A binder for this site had to cover exposed hydrophobic side chains on a helix and a neighboring strand and loop, while also satisfying backbone groups and charges that would otherwise interact with water. The target was a short chain dehydrogenase-like proteobacteria domain-containing protein from Erythrobacteraceae, possibly a single domain of it.

Target sequence: MAEVYSIDDLPAVPLDAAAAFQESHLQPIRDLLSGDAAALVVVLPPAPKDHDDWRRAIARDLGRAFAPKRVNVIARGSDRATGKLVEYLGGAPGITGQYLPTHD

Starting minibinder, 74 residues: GASKYFSARQIKRKFAKVISVDPDNFELDNDPTDEEAVEFVRASAKQLKEIFGAKIFAKFSDEDKREIARAILS

In silico complex, binder last:
């Protein structure tokens, strides 16, 4: 069964956002992945493209650290688009370690 | 093969749209094995049926499945 970890807000500057993610959210994510879940989707708030590098890096690192569990990171869009992508990734066939921005 | 319906680029963009990912920022850097490609297509059957239709999807060979998976995952 897949879990979802949603983050409502992060700092606007990429360095600050990455730091806040590590400080405030990494441990709750580890706790979820230490449980029964086979997969996790981390939902980040929307952000400009200059956040893409740190977001891809954490996705890759989480996917590797918790294999064979699947861990993917998305950028939140509309509720409908976000819900469709979360549902797909939760049941998906071996997609892991990916950062996928939603599109509406 | 699947290329008689859509180009590799068209398949990738259609798949991104079906799963609600920005097709201009849908970059997966995978090189699937043949078995991984077939499994990807099986697990994504709902999404691929939206793209190709159920009749056409049901007729895809393993070679067609590899072609589709490479178009999407590469």
């Amino acid at each position: 069964m897949a879990e979802v970890y949603s983050i409502d807000d992060l700092p606007a500057v990429p360095l600050d956002a990455a730091a806040a993610f590590q400080e405030s959210h990494l441990q709750p994510i580890r706790d979820l992945l230490s449980g029964d879940a086979a997969a996790l989707v981390v939902v980040l708030p929307p952000a400009p493209k200059d956040h893409d590098d740190w977001r891809r890096a954490i996705a890759r690192d989480l996917g590797r650290a918790f294999a064979p569990k699947r861990v993917n990171v998305i950028a939140r869009g509309s509720d409908r688009a976000t819900g469709k992508l979360v549902e797909y990734l939760g049941g998906a066939p071996g997609i892991t370690g990916q950062y996928l921005p939603t599109h509406d | 093969g699947a290329s008689k319906y859509f180009s590799a680029r068209q398949i990738k963009r259609k798949f991104a749209k079906v799963i609600s990912v920005d097709p201009d920022n849908f970059e997966l850097d995978n090189d699937p094995t043949d078995e991984e490609a077939v499994e990807f297509v099986r697990a994504s059957a709902k999404q691929l049926k939206e793209i190709f239709g159920a009749k056409i999807f049901a007729k895809f060979s393993d070679e067609d499945k590899r072609e589709i998976a490479r178009a999407i995952l590469s």

The binder's first two helices met target Tyr88, and the loop between them followed the target from Gln98 to His103. Each candidate made swaps in the incumbent, the best binder so far. All structures were predicted, and all outcomes were computed from their interfaces rather than measured.

## Candidate 1

The swaps were Val18 to Ala, Ser20 to Gly and Ser44 to Thr. Val18 had a backbone hydrogen bond to target Lys84, Ser20 met target Ala81 and His103, and Ser44 hydrogen-bonded to target Tyr88. The candidate scored far below the starting design. It could not be placed reliably on the target, leaving the responsible swap unknown.

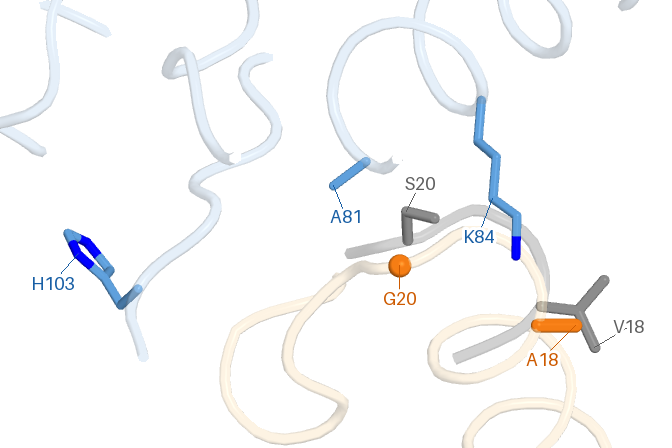
Ser20 to Gly and Val18 to Ala near target Ala81, Lys84 and His103, with old side chains gray, new ones orange and target residues blue. Here and below, any dashes link polar atoms that lie close in one sampled model; the discussion ignores those that don't recur across predictions.

## Candidate 2

Glu39 to Phe changed a residue that grazed target Pro93, and Ser44 to Ala changed the hydrogen-bond partner of target Tyr88. The pair underperformed in silico, with an uncertain binding geometry. Alanine has no hydroxyl, so losing that bond may have contributed.

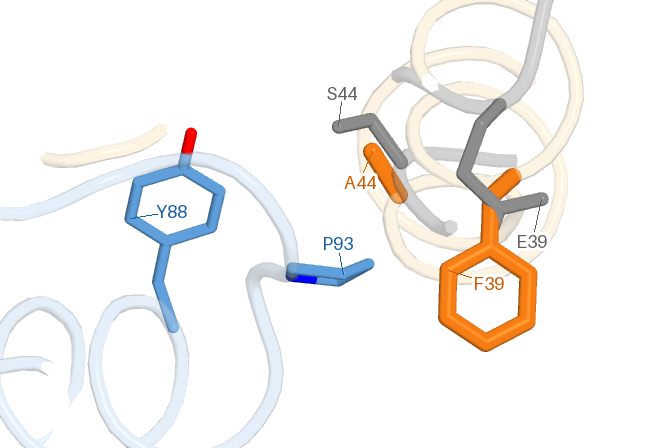
Glu39 to Phe and Ser44 to Ala beside target Tyr88 and Pro93.

## Candidate 3

Ile19 to Tyr, Val21 to Leu and Phe40 to Met all altered hydrophobic contacts. Ile19 lay against target Leu85 and Tyr88, Val21 against target Leu85 and Leu100, and Phe40 against target Ile95. These swaps were predicted to impair binding severely. No dependable complex emerged, perhaps because the new shapes fitted this surface poorly.

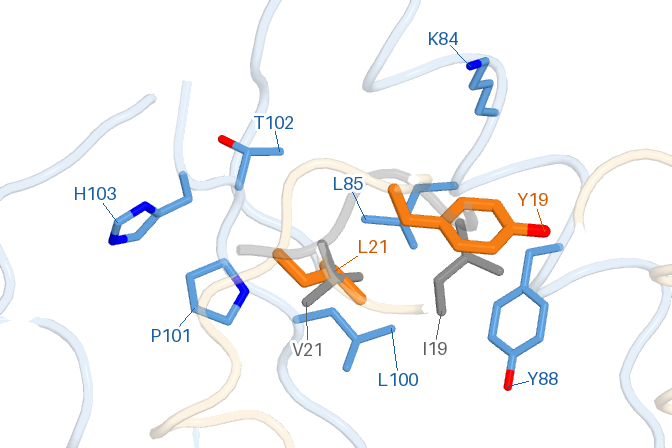
Val21 to Leu and Ile19 to Tyr near target Leu85, Tyr88 and Leu100.

## Candidate 4

Asn25 to Gln lengthened a side chain resting on target Pro101, while Gln47 to Leu removed an amide beside target Tyr88. The result was inferior by the score. Its placement was too uncertain for contacts to explain why.

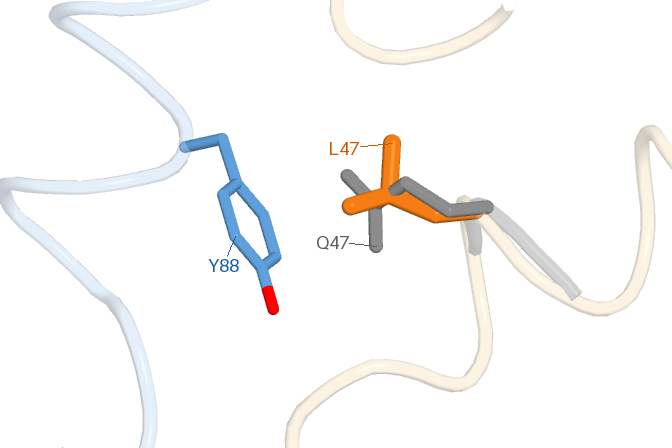
Gln47 to Leu beside target Tyr88, with the variant overlaid on the incumbent's pose.

## Candidate 5

This candidate combined Val18 to Pro, Val21 to Ile and Asp22 to Phe. The valines contacted target Lys84, Leu85 and Leu100, while Asp22 bonded backbone to backbone with target Pro101 and touched target His103. The combination was computed to be highly unfavorable and lacked a trustworthy pose. Proline may have disturbed the first helix, or the larger residues may have crowded the loop.

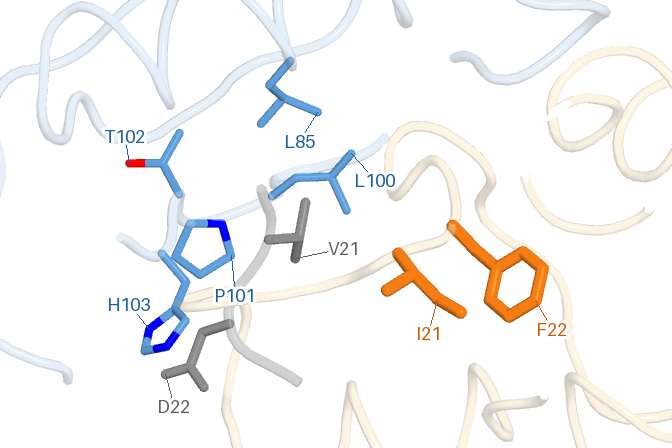
Val21 to Ile and Asp22 to Phe, overlaid on the incumbent's pose near target Leu85, Leu100, Pro101 and His103.

## Candidate 6

Ser20 to Gly and Val21 to Ala trimmed adjacent loop residues. Ser20 had touched target Ala81 and bonded to the backbone of target His103, and Val21 had spanned target Leu85 and Leu100. The candidate far outperformed the starting design in silico and became the incumbent.

Gly20 kept only the His103 bond, and Ala21 only the Leu85 contact. However, Ile19 gained a backbone hydrogen bond with target Leu85, Asn25 bonded to target Asp52, and Asp22 shifted its packing from target His103 to Pro101. Smaller residues plausibly let the loop settle into better hydrogen-bonding geometry, though neither swap was tested alone.

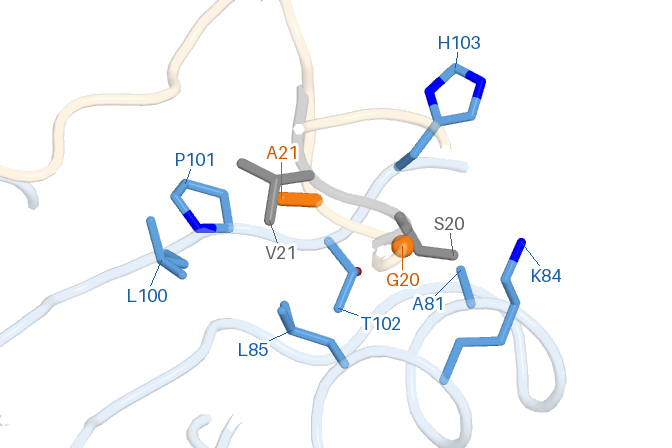
Ser20 to Gly and Val21 to Ala among target Ala81, Leu85, Leu100 and His103.

## Candidate 7

Next came Ala8 to Pro, Lys17 to Glu and Leu73 to Trp. Ala8 had no lasting target contact, Lys17 brushed target Lys84, and Leu73 scarcely reached target Ile95. This design scored far above the incumbent and replaced it, carrying all three swaps forward with Gly20 and Ala21.

Trp73 now rested against target Ile95, Glu17 skimmed target Lys84 and His103, and Pro8 stayed out of contact. Binder Leu28 lost a contact with target Leu100. The broad indole may have buried more hydrophobic surface, and glutamate may have eased repulsion from the target's lysine, but their contributions could not be separated.

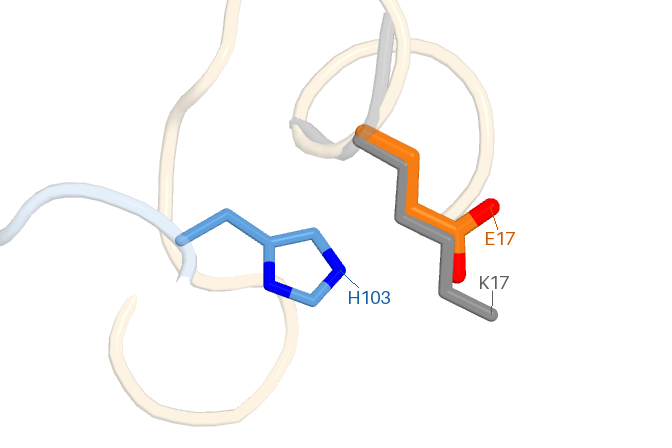
Lys17 to Glu near target His103.

## Candidate 8

The swaps were Ile19 to Leu, Asp29 to Asn and Ser44 to Phe. Ile19 sat on target Leu85 and Tyr88, Asp29 formed a salt bridge with target Arg60, and Ser44 bonded to target Tyr88. Together they were predicted to impair binding greatly, and no reliable pose was found. Losing the charge or the hydroxyl could have mattered, as could the altered branching at position 19.

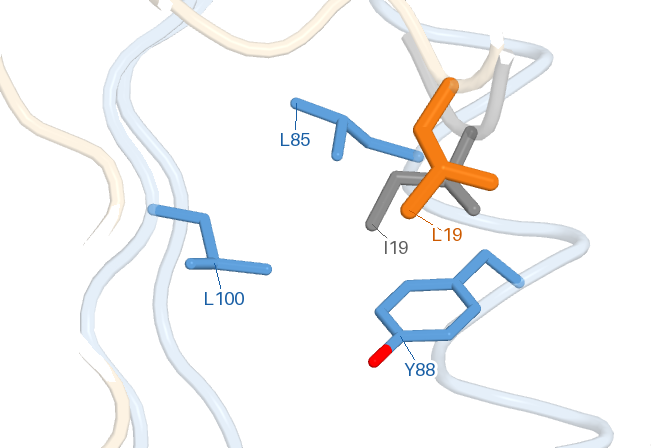
Ile19 to Leu beside target Leu85, Tyr88 and Leu100.

## Candidate 9

Ile19 to Trp and Gln47 to Met changed neighbors of target Tyr88, while Asp29 to Glu lengthened the partner of target Arg60. The candidate was far inferior by the score.

Trp19 additionally reached target Leu89, Ile95 and Leu100, and Glu29 and Met47 kept the old contacts, but binder Phe15 came off target Tyr88. The bulky indole may have displaced it, which would illustrate how a residue can gain contacts at a neighbor's expense.

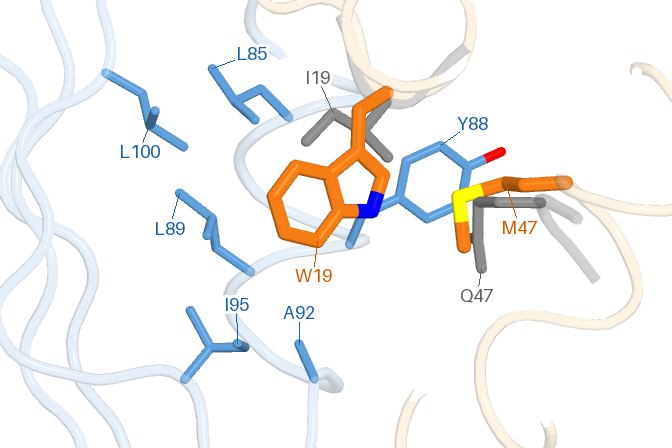
Ile19 to Trp and Gln47 to Met among target Leu85, Tyr88, Leu89, Ile95 and Leu100.

## Candidate 10

Asp22 to Pro, Phe40 to Ile and Ala43 to Val replaced residues touching target Pro101, Ile95 and Pro93, respectively. The set underperformed heavily in silico, with no credible placement. Proline lacks an amide hydrogen and restricts the backbone, so it may have disrupted the pairing with target Pro101.

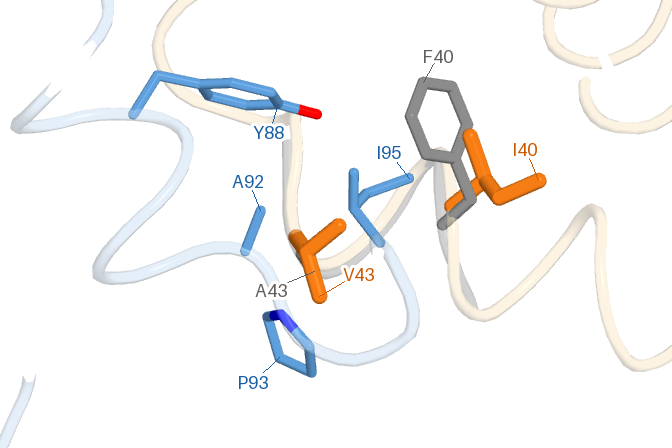
Ala43 to Val and Phe40 to Ile, overlaid on the incumbent's pose near target Tyr88, Pro93 and Ile95.

## Candidate 11

Asp22 to His changed the residue paired with target Pro101, and Phe26 to Ala changed the one covering target Leu100. The pair was computed to be strongly unfavorable.

His22 preserved the Pro101 contacts, but Ala26 hardly reached the target. Hydrogen bonds from Asn25 to target Asp52 and from Asp29 to target Gln98 disappeared, although Glu17 gained one to target Lys84. Removing the phenyl ring may have loosened the loop.

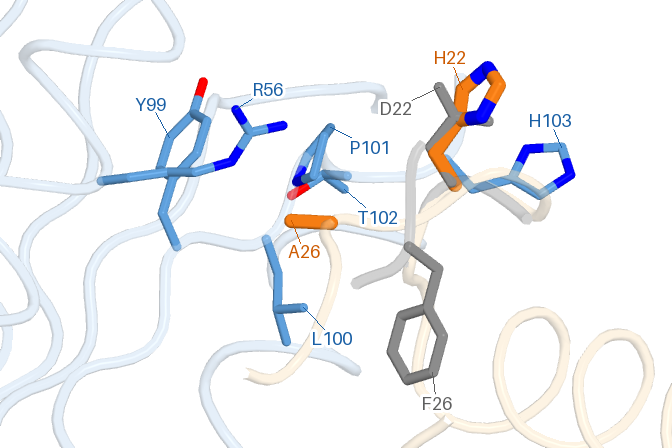
Asp22 to His and Phe26 to Ala near target Leu100, Pro101 and His103.

## Candidate 12

Ala21 to Pro and Asp22 to Glu altered the loop where it met target Leu85 and Pro101. The design scored far below the incumbent. Its pose was unresolved, but proline's rigid ring might have opposed the backbone shape needed there.

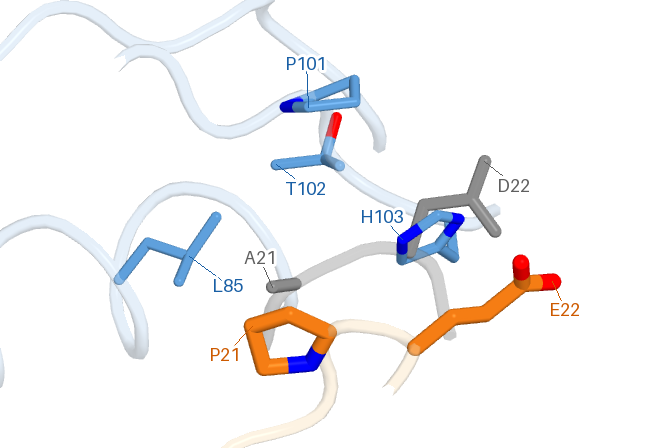
Ala21 to Pro and Asp22 to Glu beside target Leu85, Pro101 and His103.

## Candidate 13

Phe15 to Tyr and Ile19 to Thr changed residues lying on target Tyr88, and Glu27 to Leu changed one skirting target Gln98 through Leu100. A large impairment of binding was predicted, without a dependable complex. Adding hydroxyls to a hydrophobic patch may have been costly, since they must shed water to be buried.

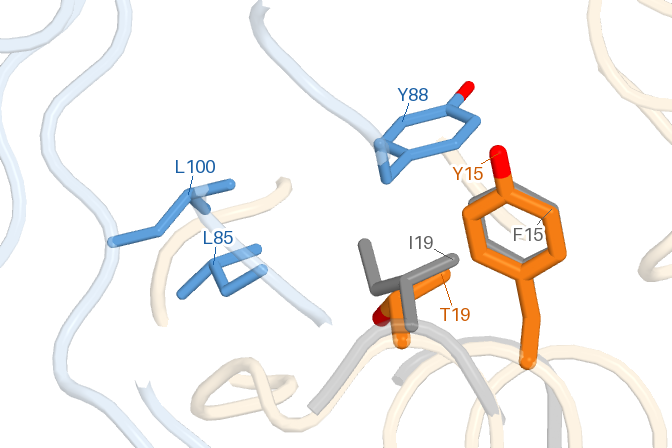
Ile19 to Thr and Phe15 to Tyr, overlaid on the incumbent's pose near target Leu85, Tyr88 and Leu100.

## Candidate 14

Val18 to Leu and Phe40 to Trp enlarged the partners of target Lys84 and Ile95, respectively. The candidate underperformed the incumbent in silico.

Trp40 retained target Ile95 and added a hydrogen bond to target Tyr88, while Leu28 regained target Leu100. Leu18, however, lost the backbone bond to target Lys84, which may have outweighed those gains.

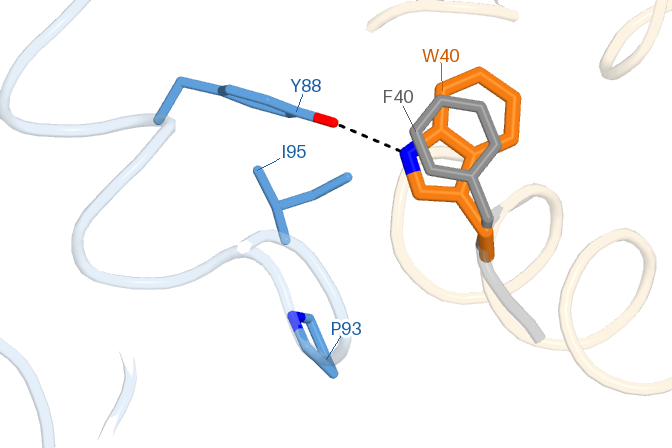
Phe40 to Trp near target Tyr88, Pro93 and Ile95.

## Candidate 15

Gly1 to Asp accompanied Val18 to Ala and Asp29 to Pro. Gly1 had no stable contact, Val18 bonded to target Lys84, and Asp29 engaged target Arg60 and Gln98. By the score, the result was greatly inferior.

The Arg60 salt bridge and the backbone bonds to Lys84 and Gln98 vanished, and binder Pro23 left target His103. Losing polar anchors near both ends of the loop was a likely cause.

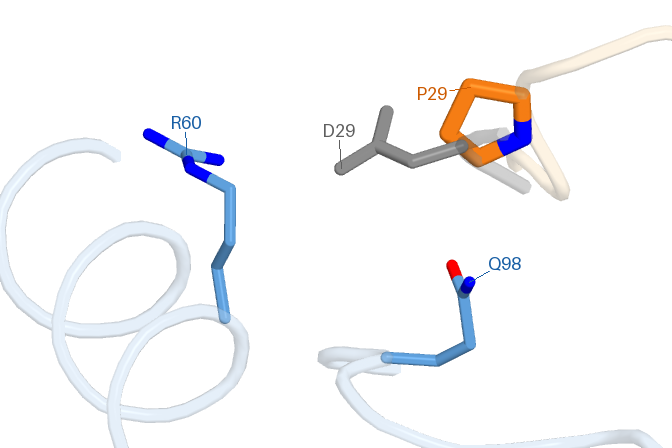
Asp29 to Pro beside target Arg60 and Gln98.

## Candidate 16

This candidate carried Ala21 to Leu, Glu27 to Tyr and Asp29 to Ala. Ala21 touched target Leu85, Glu27 grazed the target's strand, and Asp29 paired with target Arg60. It scored far below the incumbent and could not be positioned with confidence. Renewed bulk at position 21 and the missing charge at 29 were both plausible causes.

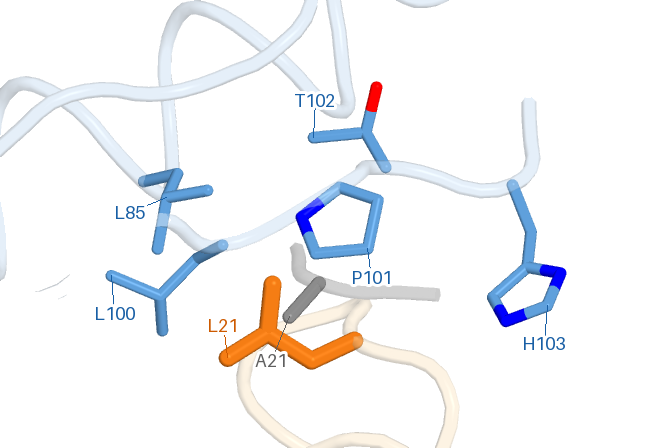
Ala21 to Leu near target Leu85, Leu100 and Pro101.

## Candidate 17

Asp22 to Gln and Leu28 to Asn replaced residues resting on target Pro101 and Gln98, respectively. The swaps were computed to be very unfavorable.

Gln22 added contacts with target Thr102 and His103, and gains elsewhere included a salt bridge from Glu27 to target Arg56. Yet Asn28 disengaged, and Val18, Pro23 and Asn25 lost their respective interactions with target Lys84, His103 and Asp52. The loop apparently shifted into a less suitable arrangement.

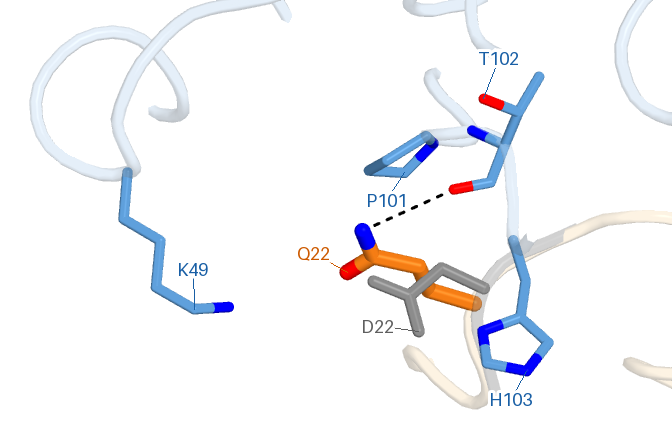
Asp22 to Gln near target Lys49, Pro101, Thr102 and His103.

## Candidate 18

Asn30 to Arg and Ser61 to Lys added positive charge at positions without persistent target contacts. The pair was predicted to impair binding. Arg30 only brushed target Gly94 and Lys61 remained out of contact, so the contacts did not explain the decline.

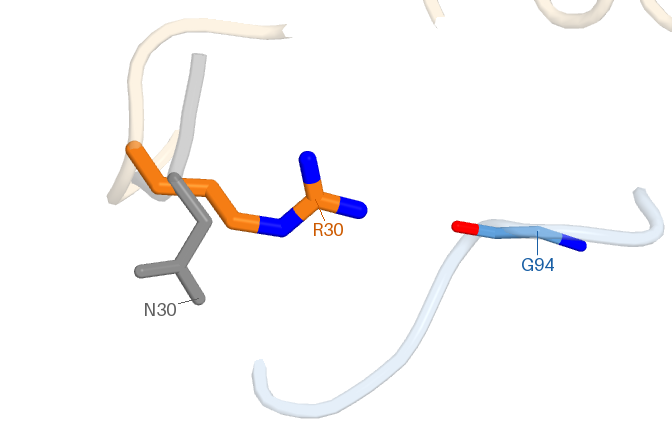
Asn30 to Arg beside target Gly94.

## The resulting design

Candidate 7 was the best overall, scoring far above the start with a confidently predicted interface. It carried Ala8 to Pro, Lys17 to Glu, Ser20 to Gly, Val21 to Ala and Leu73 to Trp.

Final sequence: GASKYFSPRQIKRKFAEVIGADPDNFELDNDPTDEEAVEFVRASAKQLKEIFGAKIFAKFSDEDKREIARAIWS

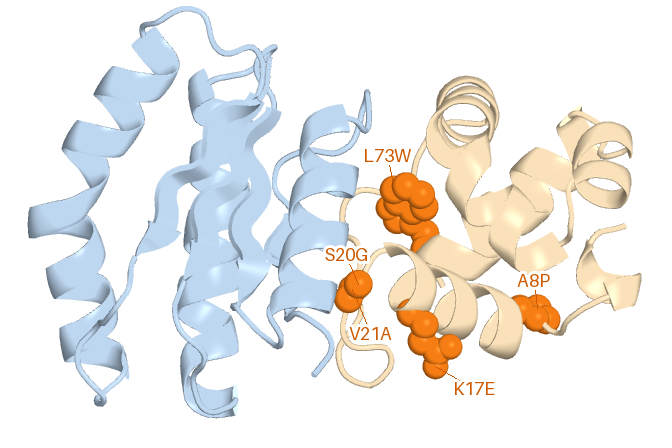
The final complex, with the target pale blue, the binder pale orange and side chains differing from the start as orange spheres.

Because swaps always came in groups, preferences at single positions remained inferences. The predictions favored a loop with small residues at 20 and 21 and backbone hydrogen bonds from binder positions 18, 19, 20 and 22 to target Lys84, Leu85, His103 and Pro101, respectively. Further along, they favored the amide of Asn25 beside target Asp52 and Arg56, hydrophobic Phe26 and Leu28 on target Leu100 and Gln98, and acidic Asp29 opposite target Arg60.

Around target Tyr88, the favored arrangement combined nonpolar Phe15 and Ile19 with Gln47 and the small hydroxyl of Ser44. Aromatic Phe40 and Trp73 covered target Ile95, and compact Ala43 met target Pro93. The predictions argued against designs with extra bulk at 19 or 21, prolines at 18, 21, 22 or 29, or smaller side chains at 26 and 28, and against gaining new contacts at the cost of established ones.